Q: The target is a bacterial (S)-ureidoglycine aminohydrolase cupin domain-containing protein.

Target sequence: MKDVYIRKPNDKERRLLESCPIWEHEPAQWDAEYDERCETCLIIEGTAVVSGSDGQTYAFTRGDLVTFRPNMSCVWKVLEKIRKHYLFDMDTDEHSASS

Starting minibinder: GREEVERLVRELALALDAYVMAKRHPFPLRSDIERWRRDLEILRRVGSDPGLRALLSPRQQRRVDRNIKDYEKLIAKAEAKFQ

Predicted starting complex, target first:
């Protein structure tokens, strides 16, 4: 199971995330520890690289929908000033169906 | 009315989520302080209004009270560094 999933959003996902708060950061590098909250982001500016404890490196940039696995450890490296919308535990019909 | 209360509940959820983001990422910008002050204001408003506070479970009330203190420390530390 991957630490980070990267794809393009569909129209519904884009509209939802565009209504969510923005986080931004200048270029920098840091260690991050994630709790049980699943974070989904829409990248609207910049480029960053995340190196997961799974040994993989994930690069993402403007236009990407990025999902970070709960309970992961990683190294973040922002290459160009990044801006992203974020939402925790984004609700899907799959959660309702699988209960 | 009911619409206003629902809006405040959503704003409270966003303020609690913003603290999770602050924990995941380093402390980078003066603009973060301004955002944290707005989130703290929401937490204080909900935490100090008897009508709004009564809508929360005891666990939620403790979480609000804890996050108020957490934001106060975070902002104070940030202001000291930028002075």
């Amino acid at each position: 199971m991957k630490d980070v999933y990267i794809r393009k959003p569909n129209d519904k996902e884009r509209r939802l995330l565009e209504s969510c708060p923005i986080w931004e950061h200048e270029p920098a590098q840091w260690d991050a520890e994630y709790d049980e909250r699943c974070e989904t982001c829409l990248i609207i500016e910049g480029t960053a690289v995340v190196s997961g404890s799974d040994g993989q490196t994930y690069a993402f940039t403007r236009g990407d929908l990025v999902t970070f696995r709960p309970n992961m450890s990683c190294v973040w490296k922002v290459l160009e000033k990044i801006r992203k919308h974020y939402l925790f535990d984004m609700d899907t019909d799959e959660h309702s169906a699988s209960s | 009315g009911r619409e206003e209360v629902e809006r405040l509940v959503r704003e409270l959820a966003l303020a609690l989520d913003a603290y999770v983001m602050a924990k995941r990422h380093p402390f980078p910008l003066r603009s973060d302080i301004e955002r944290w002050r707005r989130d703290l204001e929401i937490l204080r408003r909900v935490g100090s209004d008897p009508g709004l506070r009564a809508l929360l479970s005891p666990r939620q009330q403790r979480r609000v009270d804890r996050n108020i203190k957490d934001y106060e420390k975070l902002i104070a530390k940030a202001e000291a560094k930028f002075q």

None of these binders has been made or tested, so all structures and binding effects are predictions.

What do P28A, A78L and A80E do in the first step?

A: The variant underperforms the starting design in silico. The binder's loop residue P28 and helix 4 residues A78 and A80 have no lasting contact with the target, and the variant cannot be placed reliably, so contacts do not explain the loss.

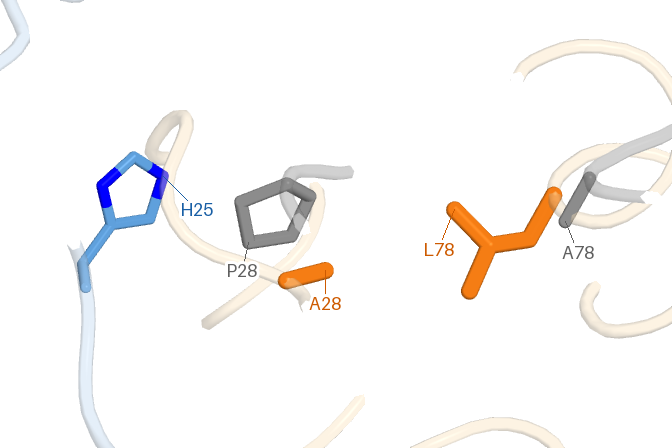
P28A and A78L are overlaid near target H25, with old side chains in gray, new ones in orange and target residues in blue. In every panel, a dashed line is a polar contact in that particular model; the text counts only contacts that most of the models share.

Q: What about V20A, R24K and R63V?

A: Predicted binding is much weaker. On binder helix 1, V20 rests against target F88, while R24 forms salt bridges with target D35 and E39, makes backbone hydrogen bonds with W30 and R37, and touches Y34 and F88. R63, on helix 4, sits near the like charge of target R37. The new pose is uncertain. Disturbing the R24 network is a plausible cause, though the three effects cannot be separated.

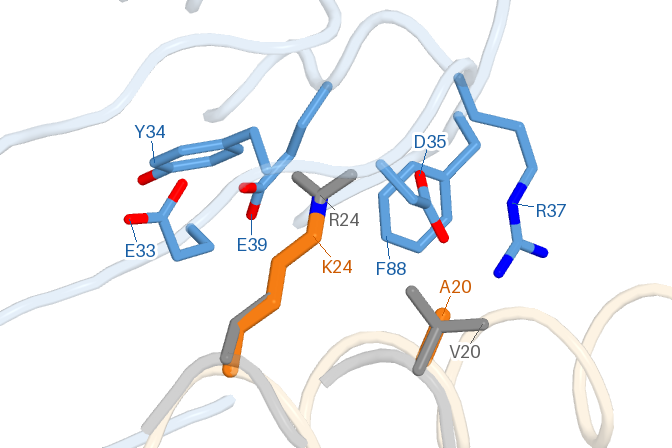
R24K and V20A are shown with target Y34, D35, R37, E39 and F88.

Q: How do L14W, D17E and H25I fare?

A: This design is predicted to bind more weakly. On helix 1, L14 touches target P21, and D17 pairs with target R37 and leans on F88. The binder's loop residue H25 nestles among target W23, W30 and W76. Greater bulk, a longer acid or a branched side chain could each spoil the fit, but no dependable pose shows which.

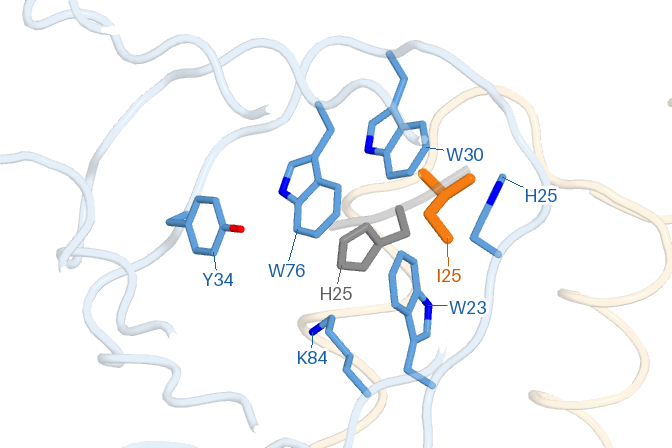
Binder H25I appears among target W23, W30 and W76.

Q: And H25E alone?

A: It underperforms in silico, with no clear binding mode. The binder trades a histidine ring lying against three target tryptophans for a negative charge, which probably suits those aromatic surroundings poorly.

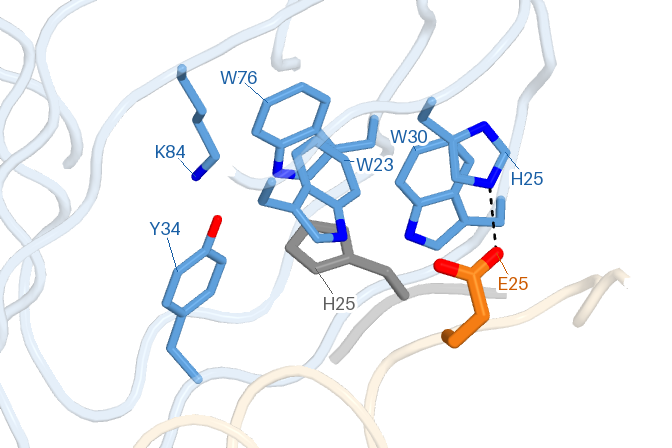
Binder H25E is drawn with target W23, W30, W76 and K84.

Q: What does R24Q do?

A: Predicted binding is far weaker, and the pose is unresolved. Glutamine can form hydrogen bonds, but it is shorter than arginine and neutral, so it cannot replace the salt bridges to target D35 and E39. This single mutation suggests that R24 is an anchor. The starting design remains the best design so far.

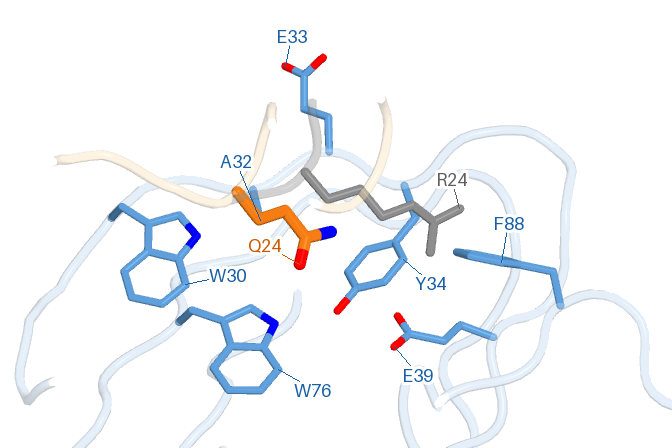
R24Q is shown with target W30, Y34, E39 and F88.

Q: What happens with M21Q, F27N and D39A?

A: The variant is predicted to bind more tightly and becomes the best design so far. On helix 1, Q21 keeps methionine's contacts with target W23, Y86 and F88 and adds hydrogen bonds to E39 and K84. An amide tip seems well suited to a site where charged groups adjoin aromatic rings.

In the loop, F27 has no stable partner, whereas N27 lies against target H25 and makes a backbone hydrogen bond with it. Position 39, on binder helix 2, stays out of the interface. Either new set of contacts could contribute to the gain.

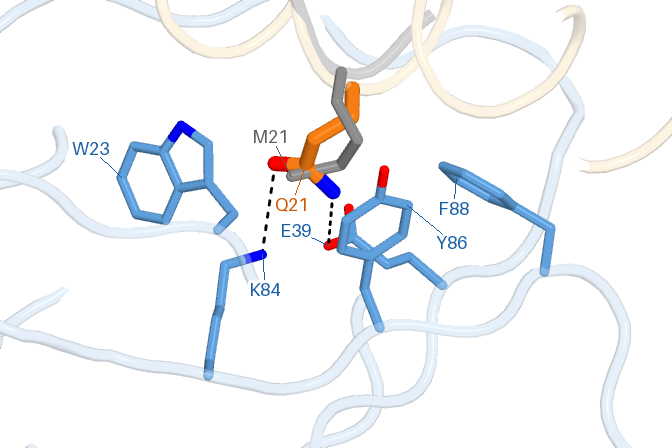
M21Q appears with target W23, E39, K84, Y86 and F88.

Q: With those three carried forward, what do R24W, P26L and N27L do?

A: They make predicted binding much weaker. Tryptophan removes the R24 charge that pairs with target D35 and E39. The leucines replace loop residues P26, which rests on target W30, and N27, which meets target H25. No reliable pose emerges, but the lost charge is a likely contributor, as with R24Q.

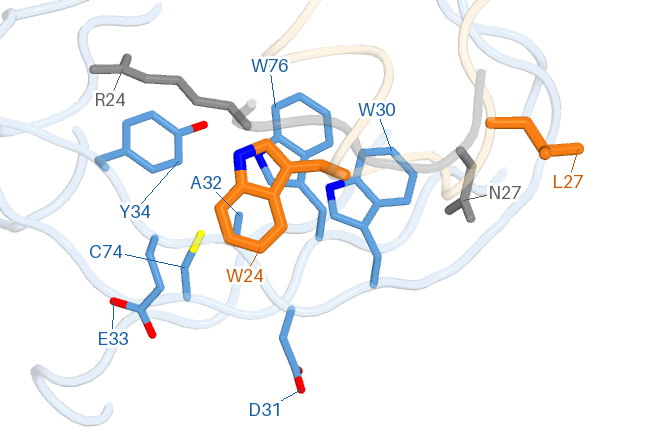
R24W and N27L are overlaid near target W30, Y34 and W76.

Q: How about E3A, L12A and R62E?

A: This variant outperforms the best design so far in silico, and all three mutations are kept. Positions 3 and 12 on helix 1 and position 62 on helix 4 make no persistent target contact before or after, so the contacts leave the gain unexplained.

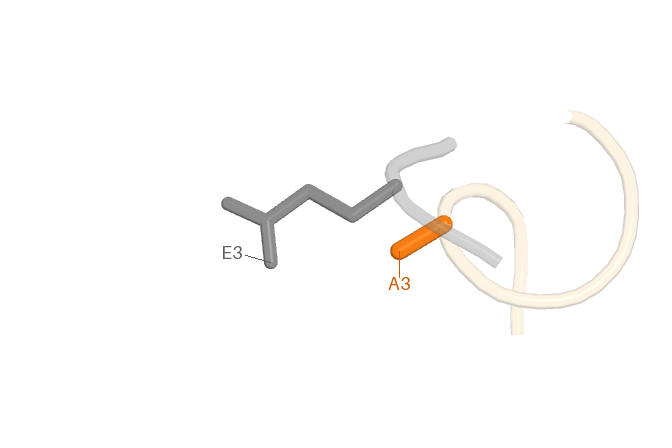
E3A is shown in an overlay, with no target residue close enough to draw.

Q: What comes of D17L, R24K and N27R?

A: The design is predicted to bind far more weakly. Beforehand, D17 touches target F88, R24 bridges target D35 and E39, and N27 bonds to target H25. Afterward, the placement is uncertain. Both variants containing R24K fare badly, hinting that a positive charge cannot substitute for arginine's broad hydrogen-bonding head, although neither isolates the lysine.

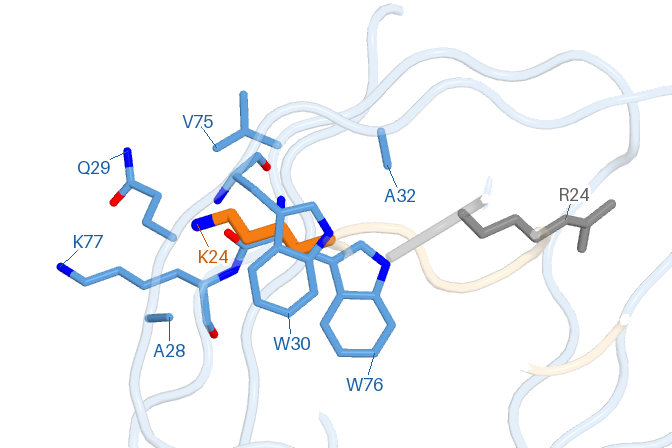
R24K is overlaid near target W30, A32 and W76.

Q: And V20K by itself?

A: Predicted binding is much weaker. Binder V20 sits against target R37 and F88. Lysine keeps both contacts and even gains a salt bridge with target D35, but it puts a positive charge beside R37. That repulsion, perhaps with the loss of valine's compact nonpolar fit, appears to outweigh the new pairing.

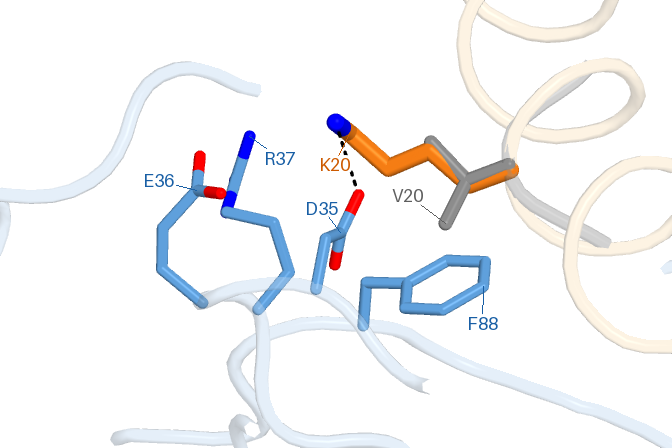
V20K is drawn with target D35, E36, R37 and F88.

Q: What is the effect of E34P?

A: Predicted binding is stronger, so P34 joins the best design so far. Neither side chain at this helix 2 position makes regular contact with the target. Proline restricts the backbone and might help shape the nearby binding loop, but that is conjecture.

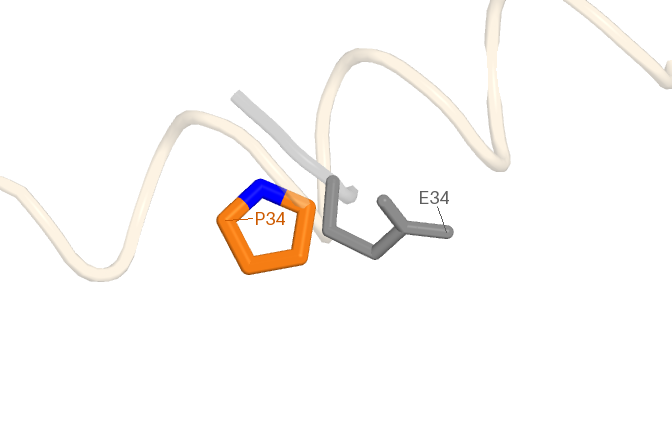
E34P is shown with no target residue near enough to draw.

Q: How does that design respond to L14I, R24L and P26V?

A: It is predicted to bind much more weakly, without a well-defined pose. The mutations alter the residues touching target P21 and W30, and leucine at position 24 can supply neither the salt bridges to target D35 and E39 nor the side-chain hydrogen bond to the R37 backbone. A nonpolar group probably leaves that acidic patch unsatisfied.

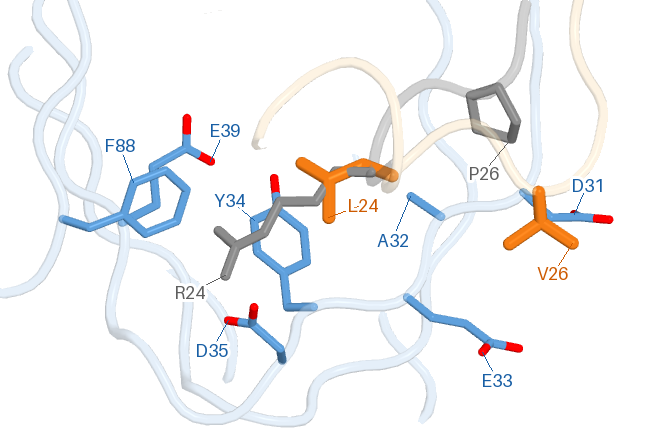
R24L and P26V appear with target Y34, D35, E39 and F88.

Q: What about D17Y, R24W and N27Y?

A: The variant underperforms by a wide margin in silico. Large aromatics replace the polar residues that meet target F88, the D35 and E39 pair, and H25 and W30, respectively. Where the new rings settle is unclear, but they apparently cannot make up for losing R24, even on so aromatic a surface.

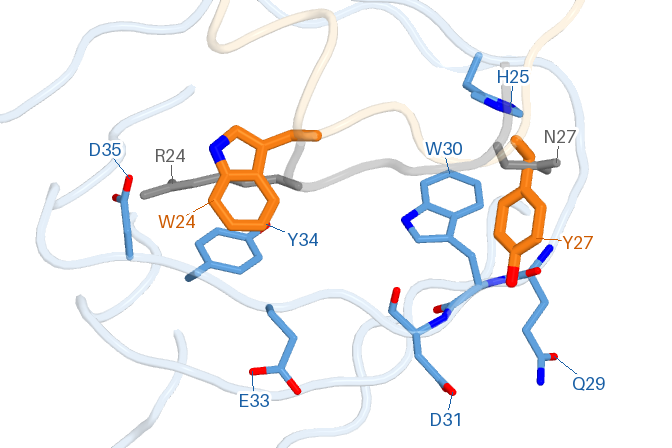
R24W and N27Y are overlaid near target H25, W30, Y34 and D35.

Q: What do G1S, Q21I and N27G do?

A: Predicted binding is weaker. Binder I21 touches target W23, Y86 and F88 but lacks glutamine's hydrogen bonds to E39 and K84. G27 gives up asparagine's hold on target H25 and W30, while the N-terminal position 1 stays unengaged.

Other contacts shift too. Binder H25 trades a hydrogen bond to target W30 for one to K84, binder P26 gains contact with target H25 as L29 loses it, and binder R35 loses its salt bridge to target E24. This supports the value of Q21 and N27 together, without separating them.

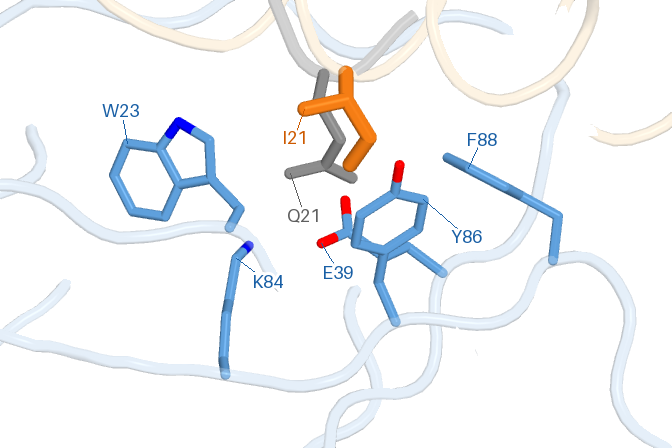
Q21I is shown with target W23, E39, K84, Y86 and F88.

Q: How do R24S, H25F and R63E compare with the best design so far?

A: They underperform it heavily in silico, and the pose is in doubt. R63E could in principle ease repulsion with target R37. However, serine lacks the reach and charge to bridge target D35 and E39, and phenylalanine lacks the polar ring atoms of binder H25, which hydrogen-bonds to target W30. Any benefit seems to be overwhelmed.

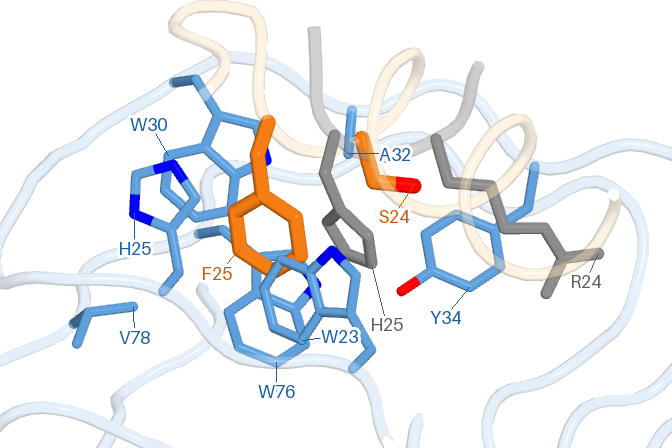
Binder R24S and H25F are overlaid near target W23, W30, Y34 and W76.

Q: And H25Y on its own?

A: This variant is predicted to bind far more weakly. Tyrosine still touches target W23, W30 and W76, and it adds contact with K84 and hydrogen bonds to Y34 and E39. Yet the hydrogen bond to target W30 disappears, and binder Q21 loses contact with target W23. The larger ring may crowd the site or compete for target E39, which binder Q21 and R24 already use.

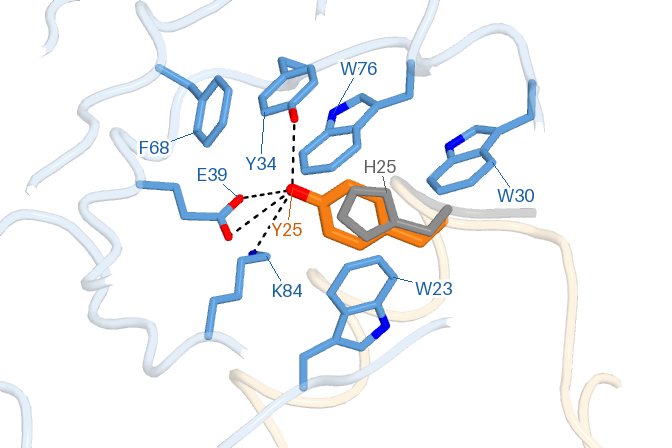
Binder H25Y is drawn with target W23, W30, Y34, E39, W76 and K84.

Q: Which design is best overall?

A: It is the one carrying E3A, L12A, M21Q, F27N, E34P, D39A and R62E. Its predicted binding is much stronger than that of the starting design, and its interface is modelled with confidence.

Final sequence: GRAEVERLVREAALALDAYVQAKRHPNPLRSDIPRWRRALEILRRVGSDPGLRALLSPRQQERVDRNIKDYEKLIAKAEAKFQ

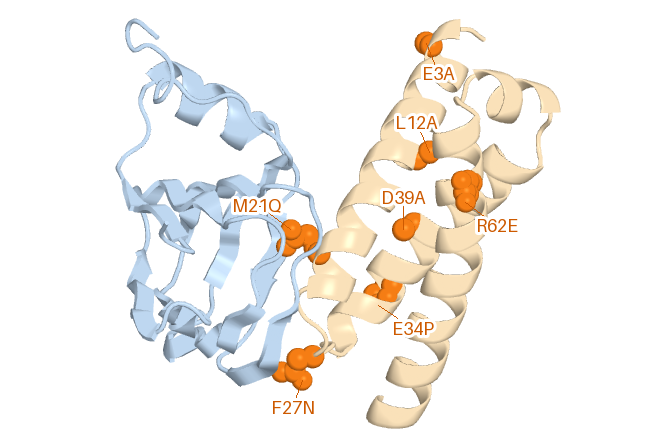
The whole final complex shows the target in pale blue and the binder in pale orange, with side chains that differ from the start as orange spheres.

Q: What does this target want from a binder?

A: The predictions favor an interface carried by helix 1 and the following loop. The clearest preference is for arginine at position 24, pairing with target D35 and E39 and bonding to the R37 backbone. Every variant that replaces it has far weaker predicted binding. At position 25, histidine suits the target's tryptophan cluster better than either glutamate or tyrosine, and at position 20, compact valine is preferred to lysine beside target R37 and F88.

The predictions also favor two amides, though only as a pair: Q21 reaching target E39 and K84, and N27 meeting target H25 and W30. Binder L14, D17, P26, L29 and R35 supply surrounding contacts whose individual worth is unresolved, and some gains come from outside the interface.

The changes to avoid, by these predictions, are removing R24, placing a positive charge at position 20, putting an acid or a larger ring at position 25, and stripping both amides from positions 21 and 27. An extra salt bridge or hydrogen bond seems to be a poor trade when it brings like charges together or disturbs the neighboring fit.